Tuning a nanobody against a bacterial DUF4160 protein

An arginine on a loop supplies the only positive charge in an otherwise largely aromatic and greasy site on our target, a bacterial DUF4160 domain-containing protein. The binder is a nanobody, numbered straight along its chain. All structures and binding effects here are computed rather than measured, and may be mistaken.

Target sequence: MLILHRIDSLPNVVIIIEPSSENLTMPRVAFFFGISIYMYMDDHGIPHCHAMYGDFAGSFSLEDGEPLAGEMPPAQAKKIKIFILNNQVELLEKWHELSD

Starting nanobody: QVQLVESGGGSVQAGGSLRLSCAASGVTSYIDIMGWFRQAPGKQREFVAAIDGSGVTTYYADSVKGRFTITRDNAKNTMYLQMDSLKPEDTAVYYCNAIILDPRGRPSMYWGQGTQVTVSS

Predicted starting complex, target first:
């Protein structure tokens, strides 16, 4: 099932969740402006996602979009926060599905 | 061992074209994203373009939309960046990159050594 999400002023985000009979997982939930967003099965702690951009990687709270760990340039961190806040309900639903 | 090898860089005058290639070898896991970043002197490396593992979905930085086209040849594990209508502002070292997933779905990022693109006015 392909789920399309929009964020204001950003291009369409394609979220692809494909369970695999080959035990492959597609953990990437979004890509925008060179930023890759991943959510993992069996992740713990407060709801969060993992972002990668260039040489940078960091984790971000799904509750307020703020950085939790790692490093991310300020411009990209701002885009990540906007993405999280604009898609918060679906990201939190995804977190609970992956954690349960 | 994963290796990314770029080719196709060089010098052109503004308005010219170049085609970059990036060949991936030693890949035993799923390539989730392949793409290009670039770095001009004194600046942070910035995103240019990316293509997903299926070869269908493409992404571009606003500064290159309509001028650059990314494609992928899945049979050769090679991606291409066609750069048209080049501007002096496109002058940079261009780095191929890939995000490859391990069997648990954890991403790792891989980089080529970079290829110089120089656009003179």
């Amino acid at each position: 099932m392909l789920i399309l999400h929009r964020i204001d002023s950003l291009p369409n985000v394609v979220i692809i969740i494909e369970p695999s009979s080959e035990n492959l997982t597609m953990p990437r939930v979004a890509f925008f402006f060179g930023i890759s967003i991943y959510m993992y099965m069996d992740d713990h702690g407060i709801p969060h996602c993992h972002a990668m951009y260039g040489d940078f990687a960091g984790s971000f709270s799904l509750e307020d979009g703020e950085p939790l760990a790692g490093e991310m340039p300020p411009a990209q961190a701002k885009k990540i926060k906007i993405f999280i806040l604009n898609n918060q309900v679906e990201l939190l639903e995804k977190w609970h599905e992956l954690s349960d | 061992q994963v290796q990314l090898v770029e080719s196709g860089g060089g010098s052109v005058q503004a308005g010219g074209s170049l085609r970059l290639s990036c060949a991936a070898s030693g890949v035993t896991s799923y390539i989730d994203i392949m793409g290009w970043f670039r770095q001009a002197p004194g600046k942070q490396r910035e995103f240019v373009a990316a293509i997903d593992g299926s070869g269908v979905t493409t992404y571009y930085a606003d500064s290159v939309k309509g001028r650059f086209t990314i494609t992928r040849d899945n049979a050769k594990n090679t991606m291409y960046l066609q750069m048209d209508s080049l501007k002096p502002e496109d002058t940079a070292v261009y780095y191929c990159n890939a995000i490859i997933l391990d069997p648990r779905g954890r991403p790792s990022m891989y980089w080529g050594q970079g290829t110089q693109v120089t656009v003179s006015s």

Initially, the binder's CDR1 meets target M26, R28, F31 and Y38, CDR2 leans on target F31, and CDR3 covers target P27, Y38, Y40 and M52. Framework residues reach target F31 to G34 and Y53 to D55. Substitutions are always in the binder, and each mutant is built on and compared with the incumbent, the best design so far.

1. I33L changes a CDR1 residue resting against target R28 and F31. Predicted binding is essentially unchanged, and the starting design stays. Leucine touches the same residues, so this spot seems to accept either shape of aliphatic side chain.

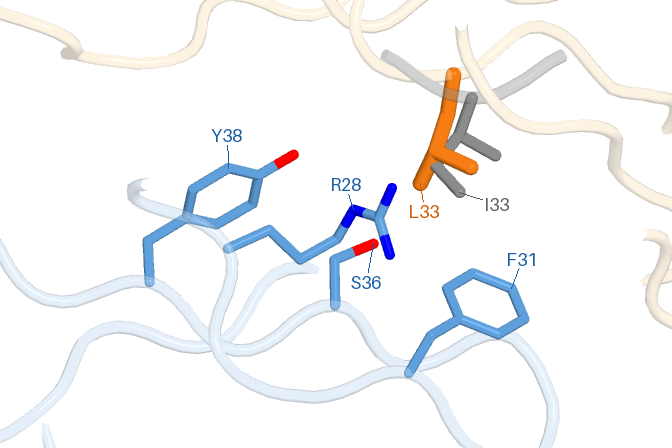
I33L beside target R28 and F31, with the old side chain gray, the new one orange and target residues blue. These views use one predicted model apiece and draw its polar contacts as dashes; some don't hold up in repeat predictions, and the text doesn't count them.

2. M109R replaces a CDR3 methionine lying against target M52. Predicted binding is stronger, and this becomes the incumbent. Arginine keeps that contact, reaches target D55, and hydrogen bonds to the target backbone at G54, D55 and F56. Binder W111 also settles against D55. Arginine probably suits because its stem does the methionine's job while its tip donates to exposed carbonyls on an acidic loop.

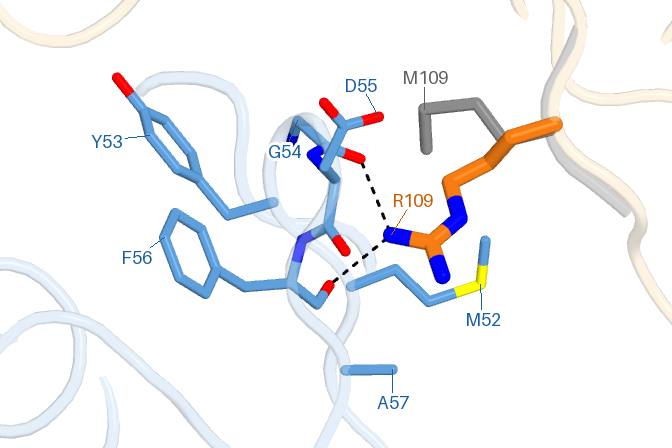
M109R with target M52 and G54 to F56.

3. S29Y, T57I and P103S alter one residue in each CDR, none in steady contact with the target. Predicted affinity is much lower, and the complex has no reliable pose. The contacts don't explain this. Altered loop shape is possible, but no single substitution can be blamed.

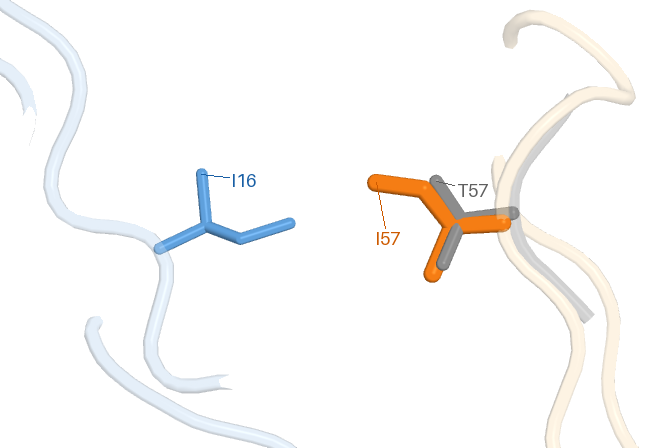
T57I near target I16, overlaid on the earlier pose.

4. D32T swaps the CDR1 aspartate that forms a salt bridge with target R28 and hydrogen bonds to target Y38. Computed binding goes down sharply, leaving no convincing arrangement of the chains. Threonine is neutral and cannot make the salt bridge, which suggests that the carboxylate anchors this loop.

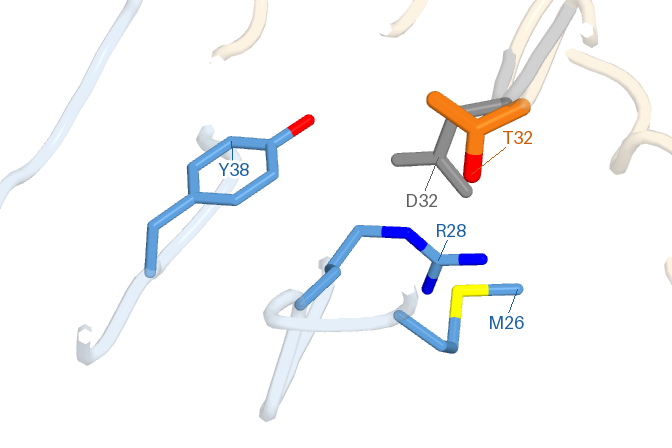
D32T with target R28 and Y38, overlaid on the earlier pose.

5. Y59F and P107R come together. Binder Y59 touches target F31, while P107 nestles among target Y38, Y40 and M52. The pair gives much weaker predicted binding. F59 keeps its contact, but R107 leaves Y40 and M52, touching Y38 and M26 and bonding to the M26 backbone. Binder R106 loses target Y40 too. The disruption points toward P107R, although it is not tested alone.

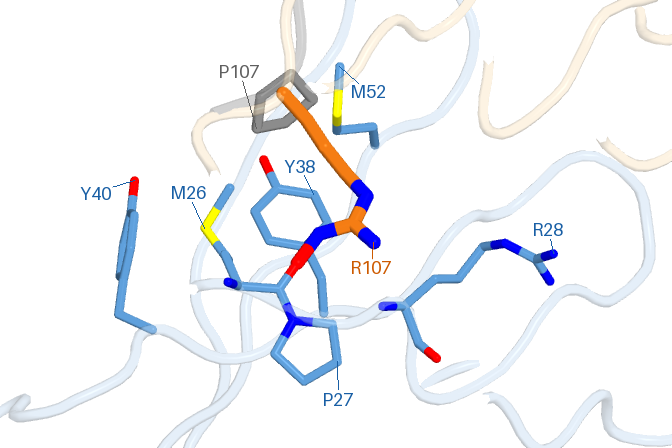
P107R among target M26, Y38, Y40 and M52.

6. T57S trims a CDR2 residue with no steady contact, and G105L adds a side chain where CDR3 only grazes target P27 and Y40. Computed binding goes up, so both are carried forward. S57 still has no steady partner, whereas L105 lies against target P27. Added hydrophobic contact with the proline ring is the likelier explanation, though the substitutions are not separated.

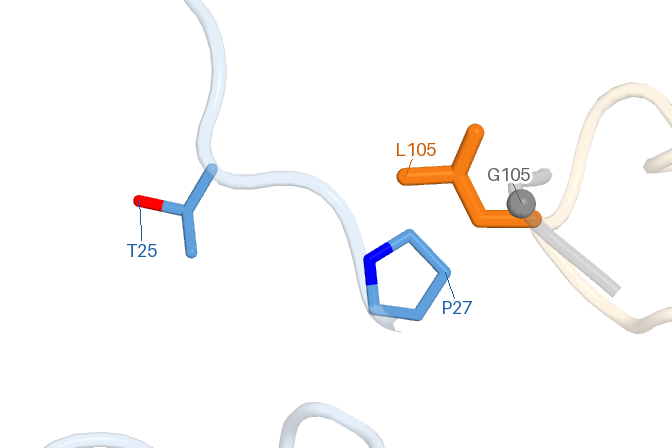
G105L next to target T25 and P27.

7. A50L, R106I and R109F replace residues that meet, respectively, target F31, target Y40, and target M52 with the G54 to F56 loop. Predicted affinity is far lower, with no trustworthy pose. Phenylalanine cannot supply arginine's hydrogen bonds, and leucine may crowd F31, but the causes are entangled.

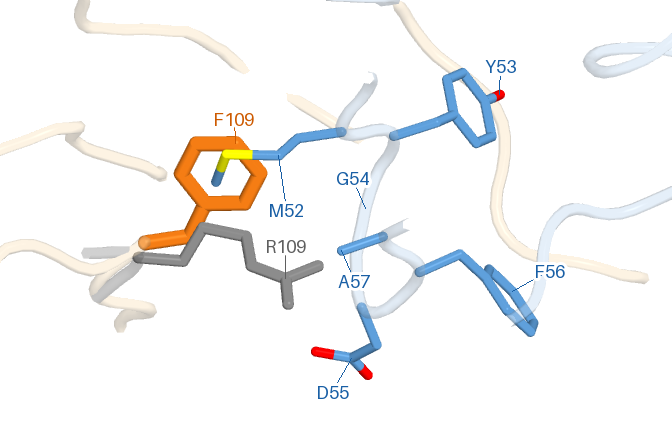
R109F with target M52 and G54 to F56, overlaid on the earlier pose.

8. I33V shortens the residue against target R28 and F31, A50Y enlarges another neighbour of F31, and R109M restores methionine opposite target M52 and the D55 loop. Predicted binding is much weaker, and the placement becomes uncertain. The starting design docks with M109, so that reversion probably isn't the whole story. Tyrosine may not fit in an alanine's space.

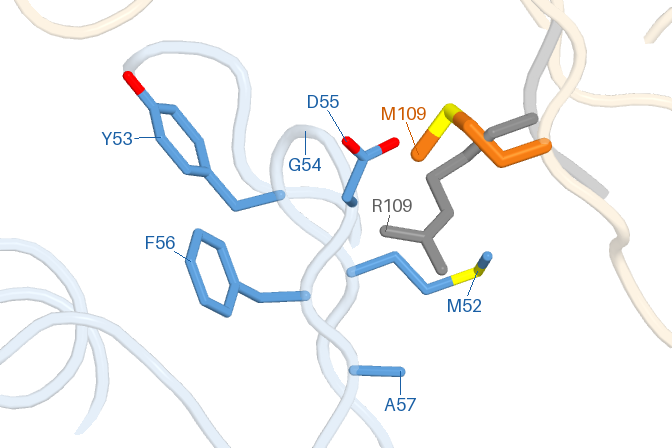
R109M facing target M52 and G54 to F56.

9. D32S, Y59H and L105P change the binder's partners for target R28 and Y38, for F31, and for P27, respectively. Computed binding drops steeply, and no dependable pose emerges. Given mutant 4, losing the aspartate could be enough, though the other substitutions may contribute.

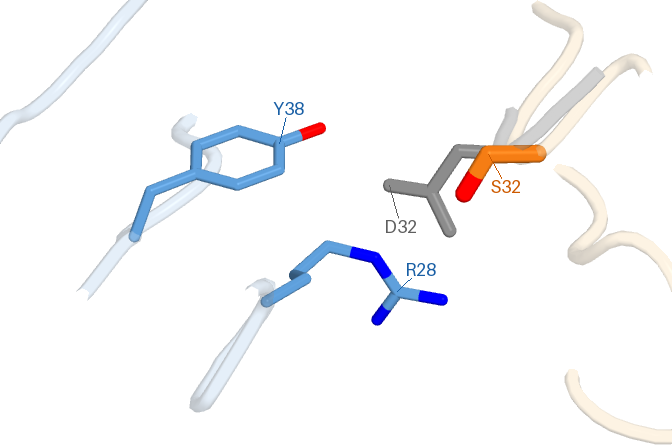
D32S with target R28 and Y38, overlaid on the earlier pose.

10. I99V and R106M alter CDR3 residues that contact target M52 and Y40, respectively. The result is much lower predicted affinity. The binder shifts: V99 merely brushes target Y38, M106 touches target M26 and Y40, and P103 makes a backbone hydrogen bond to target T25. Meanwhile binder Y30 loses target M26, and L101 and L105 lose target P27. The new contacts apparently cannot replace that hydrophobic cover.

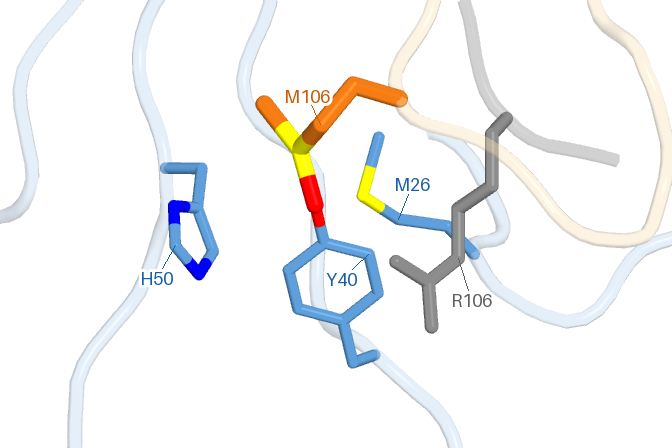
R106M with target M26 and Y40, the old binder overlaid on the new pose.

11. A50M, L101F and P107S replace residues touching target F31, target M26 and P27, and target Y38, Y40 and M52, in that order. Predicted binding is far weaker, without a credible pose. Every mutant that enlarges binder A50 has now fared this way, suggesting limited room, but each also carries other substitutions.

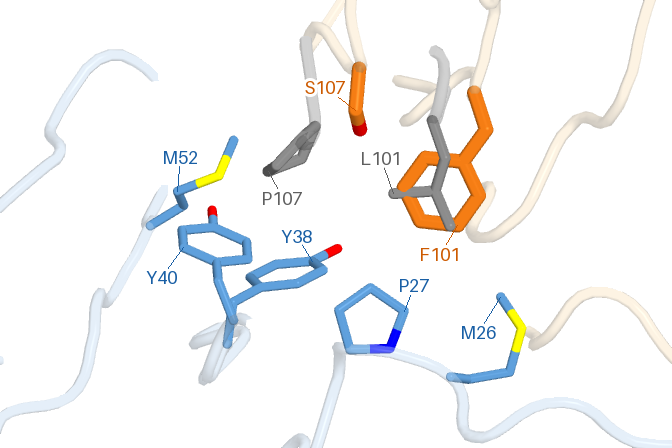
L101F and P107S with target M26, P27, Y38, Y40 and M52, overlaid on the earlier pose.

12. L105K and P107I change the leucine on target P27 and the proline among target Y38, Y40 and M52. Computed binding goes down a long way. I107 keeps the proline's partners, but the pose moves, and K105 reaches target T25, M26 and the M41 backbone. Binder Y30, I99 and L101 lose target M26, M52 and P27, respectively, and binder D52 approaches the like charge of target E18. Extra contact with target Y38 doesn't compensate. Either lysine's charge or the loss of proline's rigidity might displace CDR3.

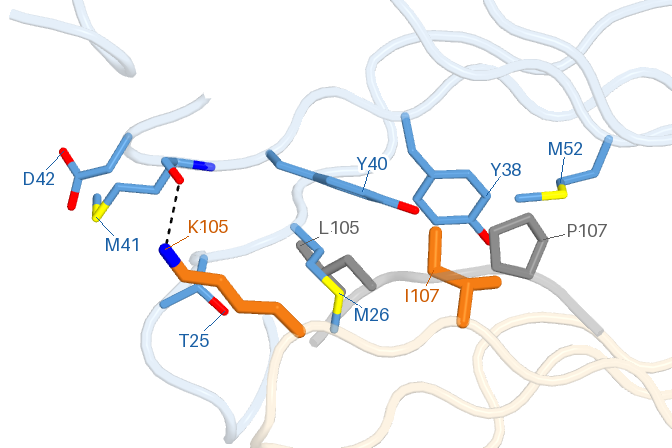
P107I and L105K with target T25, M26, Y38, Y40, M41 and M52.

13. I99P puts proline at the base of CDR3, where isoleucine touches target M52. Predicted affinity falls heavily, and the docking is unresolved. Proline lacks a backbone NH and restricts the chain, so it may distort the strand that launches the loop.

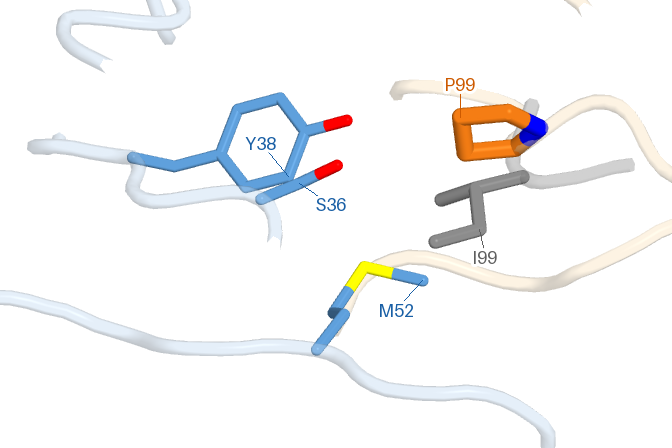
I99P near target S36, Y38 and M52.

14. Y30W and L101S alter residues that both touch target M26, with L101 also covering P27. This mutant has much weaker predicted binding. In a shifted pose, W30 meets target E22 and S101 just skims target N23. Binder P107 picks up M26, but L105 loses P27. A small polar serine is probably a poor cover for this greasy patch, although tryptophan's bulk could also matter.

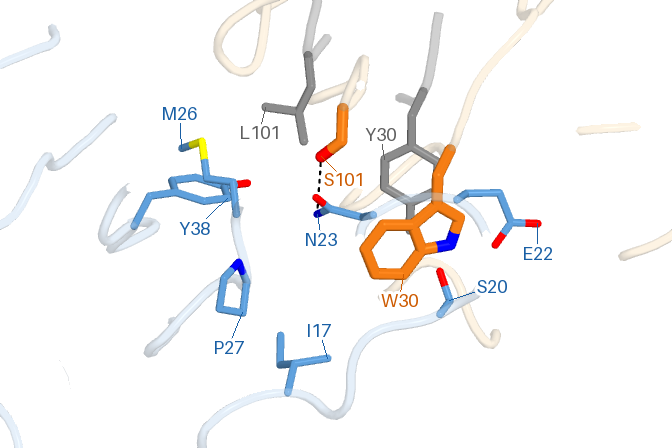
Y30W and L101S with target E22, N23, M26 and P27.

15. D52K reverses the charge of a CDR2 residue at the fringe of target R28. Computed binding goes down markedly. The lysine lies against R28, the pose shifts, and binder I33 loses its contact with that arginine. Repulsion is the natural reading, and it shows how a marginal contact can matter electrostatically.

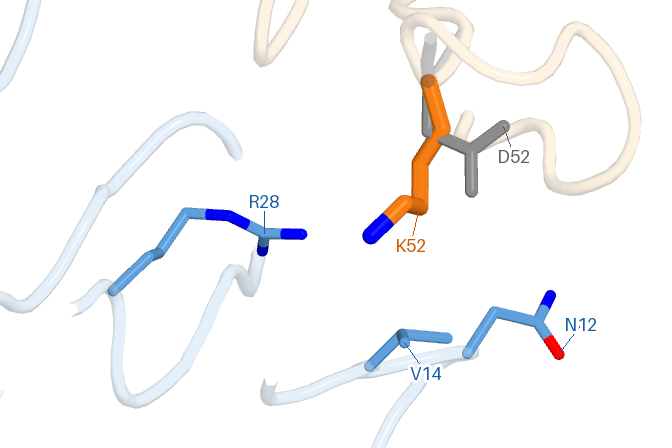
D52K near target R28, the old binder overlaid on the new pose.

16. L101F, now alone, enlarges the leucine on target M26 and P27. Predicted affinity is much lower. Phenylalanine keeps both partners, but binder I99 loses target M52 and L105 loses target P27. The ring seems to unsettle its CDR3 neighbours, so hydrophobicity without the matching shape is not enough.

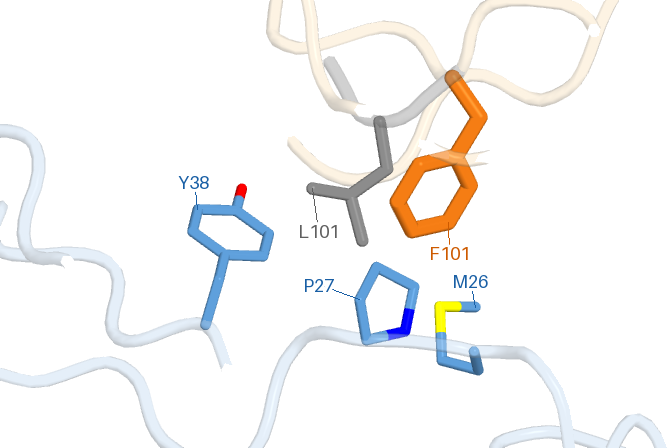
L101F against target M26, P27 and Y38.

17. S29G and I51Q change residues without steady target contacts, while Y59S shrinks the tyrosine on target F31. Predicted binding is stronger, and this mutant takes over as incumbent. S59 still touches F31 and adds a hydrogen bond to the target F33 backbone. Q51 grazes F31, and G29 stays unengaged. The pose shifts, costing binder F47 its contact with target F31 and I99 its contact with target M52. Serine may allow a closer approach to the backbone, but the credit belongs to the set.

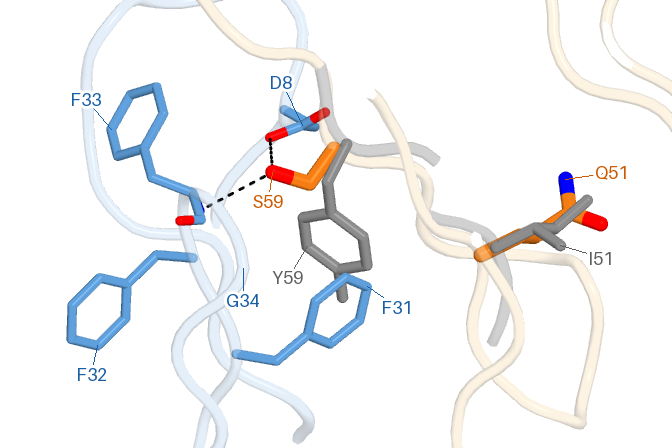
Y59S and I51Q with target F31 to G34, the old binder overlaid on the new pose.

18. Y30F, S57N and S59K change the tyrosine on target M26, a serine lightly touching target V14, I16 and F31, and the serine bonded to the target F33 backbone. Computed binding goes down sharply, and no pose is well supported. A long, charged lysine may not fit where serine does, though the other substitutions cannot be excluded.

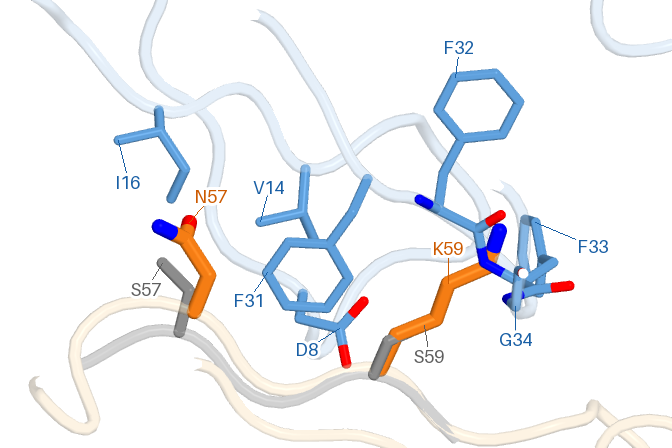
S59K and S57N with target V14, I16, F31 and F33, overlaid on the earlier pose.

The best design is mutant 17, carrying S29G, I51Q, T57S, Y59S, G105L and M109R. Its predicted binding is much stronger than the starting design's, and its interface is modelled with confidence.

Final nanobody: QVQLVESGGGSVQAGGSLRLSCAASGVTGYIDIMGWFRQAPGKQREFVAAQDGSGVSTSYADSVKGRFTITRDNAKNTMYLQMDSLKPEDTAVYYCNAIILDPRLRPSRYWGQGTQVTVSS

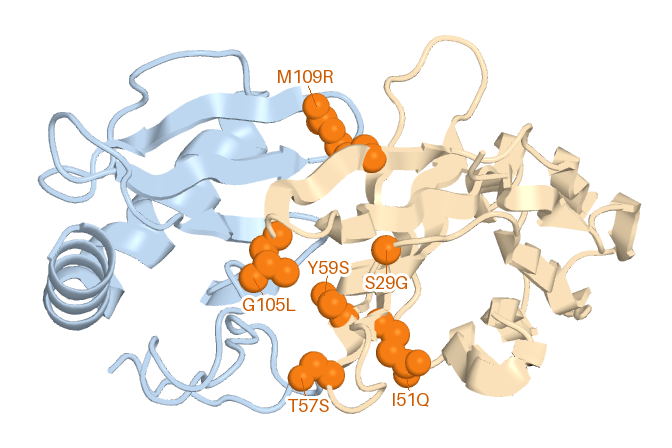
The final complex, with the target pale blue, the binder pale orange and side chains that differ from the start as orange spheres.

So what does this target want? The predictions favor complementary charge at both ends of the site. Target R28 wants the carboxylate of binder D32, which also bonds to target Y38. The target loop around D55 favors arginine at binder 109, alongside the framework's R45 salt bridge and W111 hydrogen bond.

Between them, the predictions favor fitted hydrophobic contacts: binder Y30, L101 and L105 over target M26 and P27, isoleucine or leucine at binder 33, and binder R106 and P107 against the patch formed by target Y38, Y40 and M52. Framework F37 and F47 hold target Y53 and its surroundings, and a small hydrogen-bonding serine at binder 59 appears to suit the target F33 backbone.

On the binder, the clearest things to avoid are neutralizing D32, a positive charge at 52, proline at 99 and an aromatic ring at 101. Enlarging A50 or replacing R106 or P107 also looks unfavorable, but that evidence comes only from combined substitutions.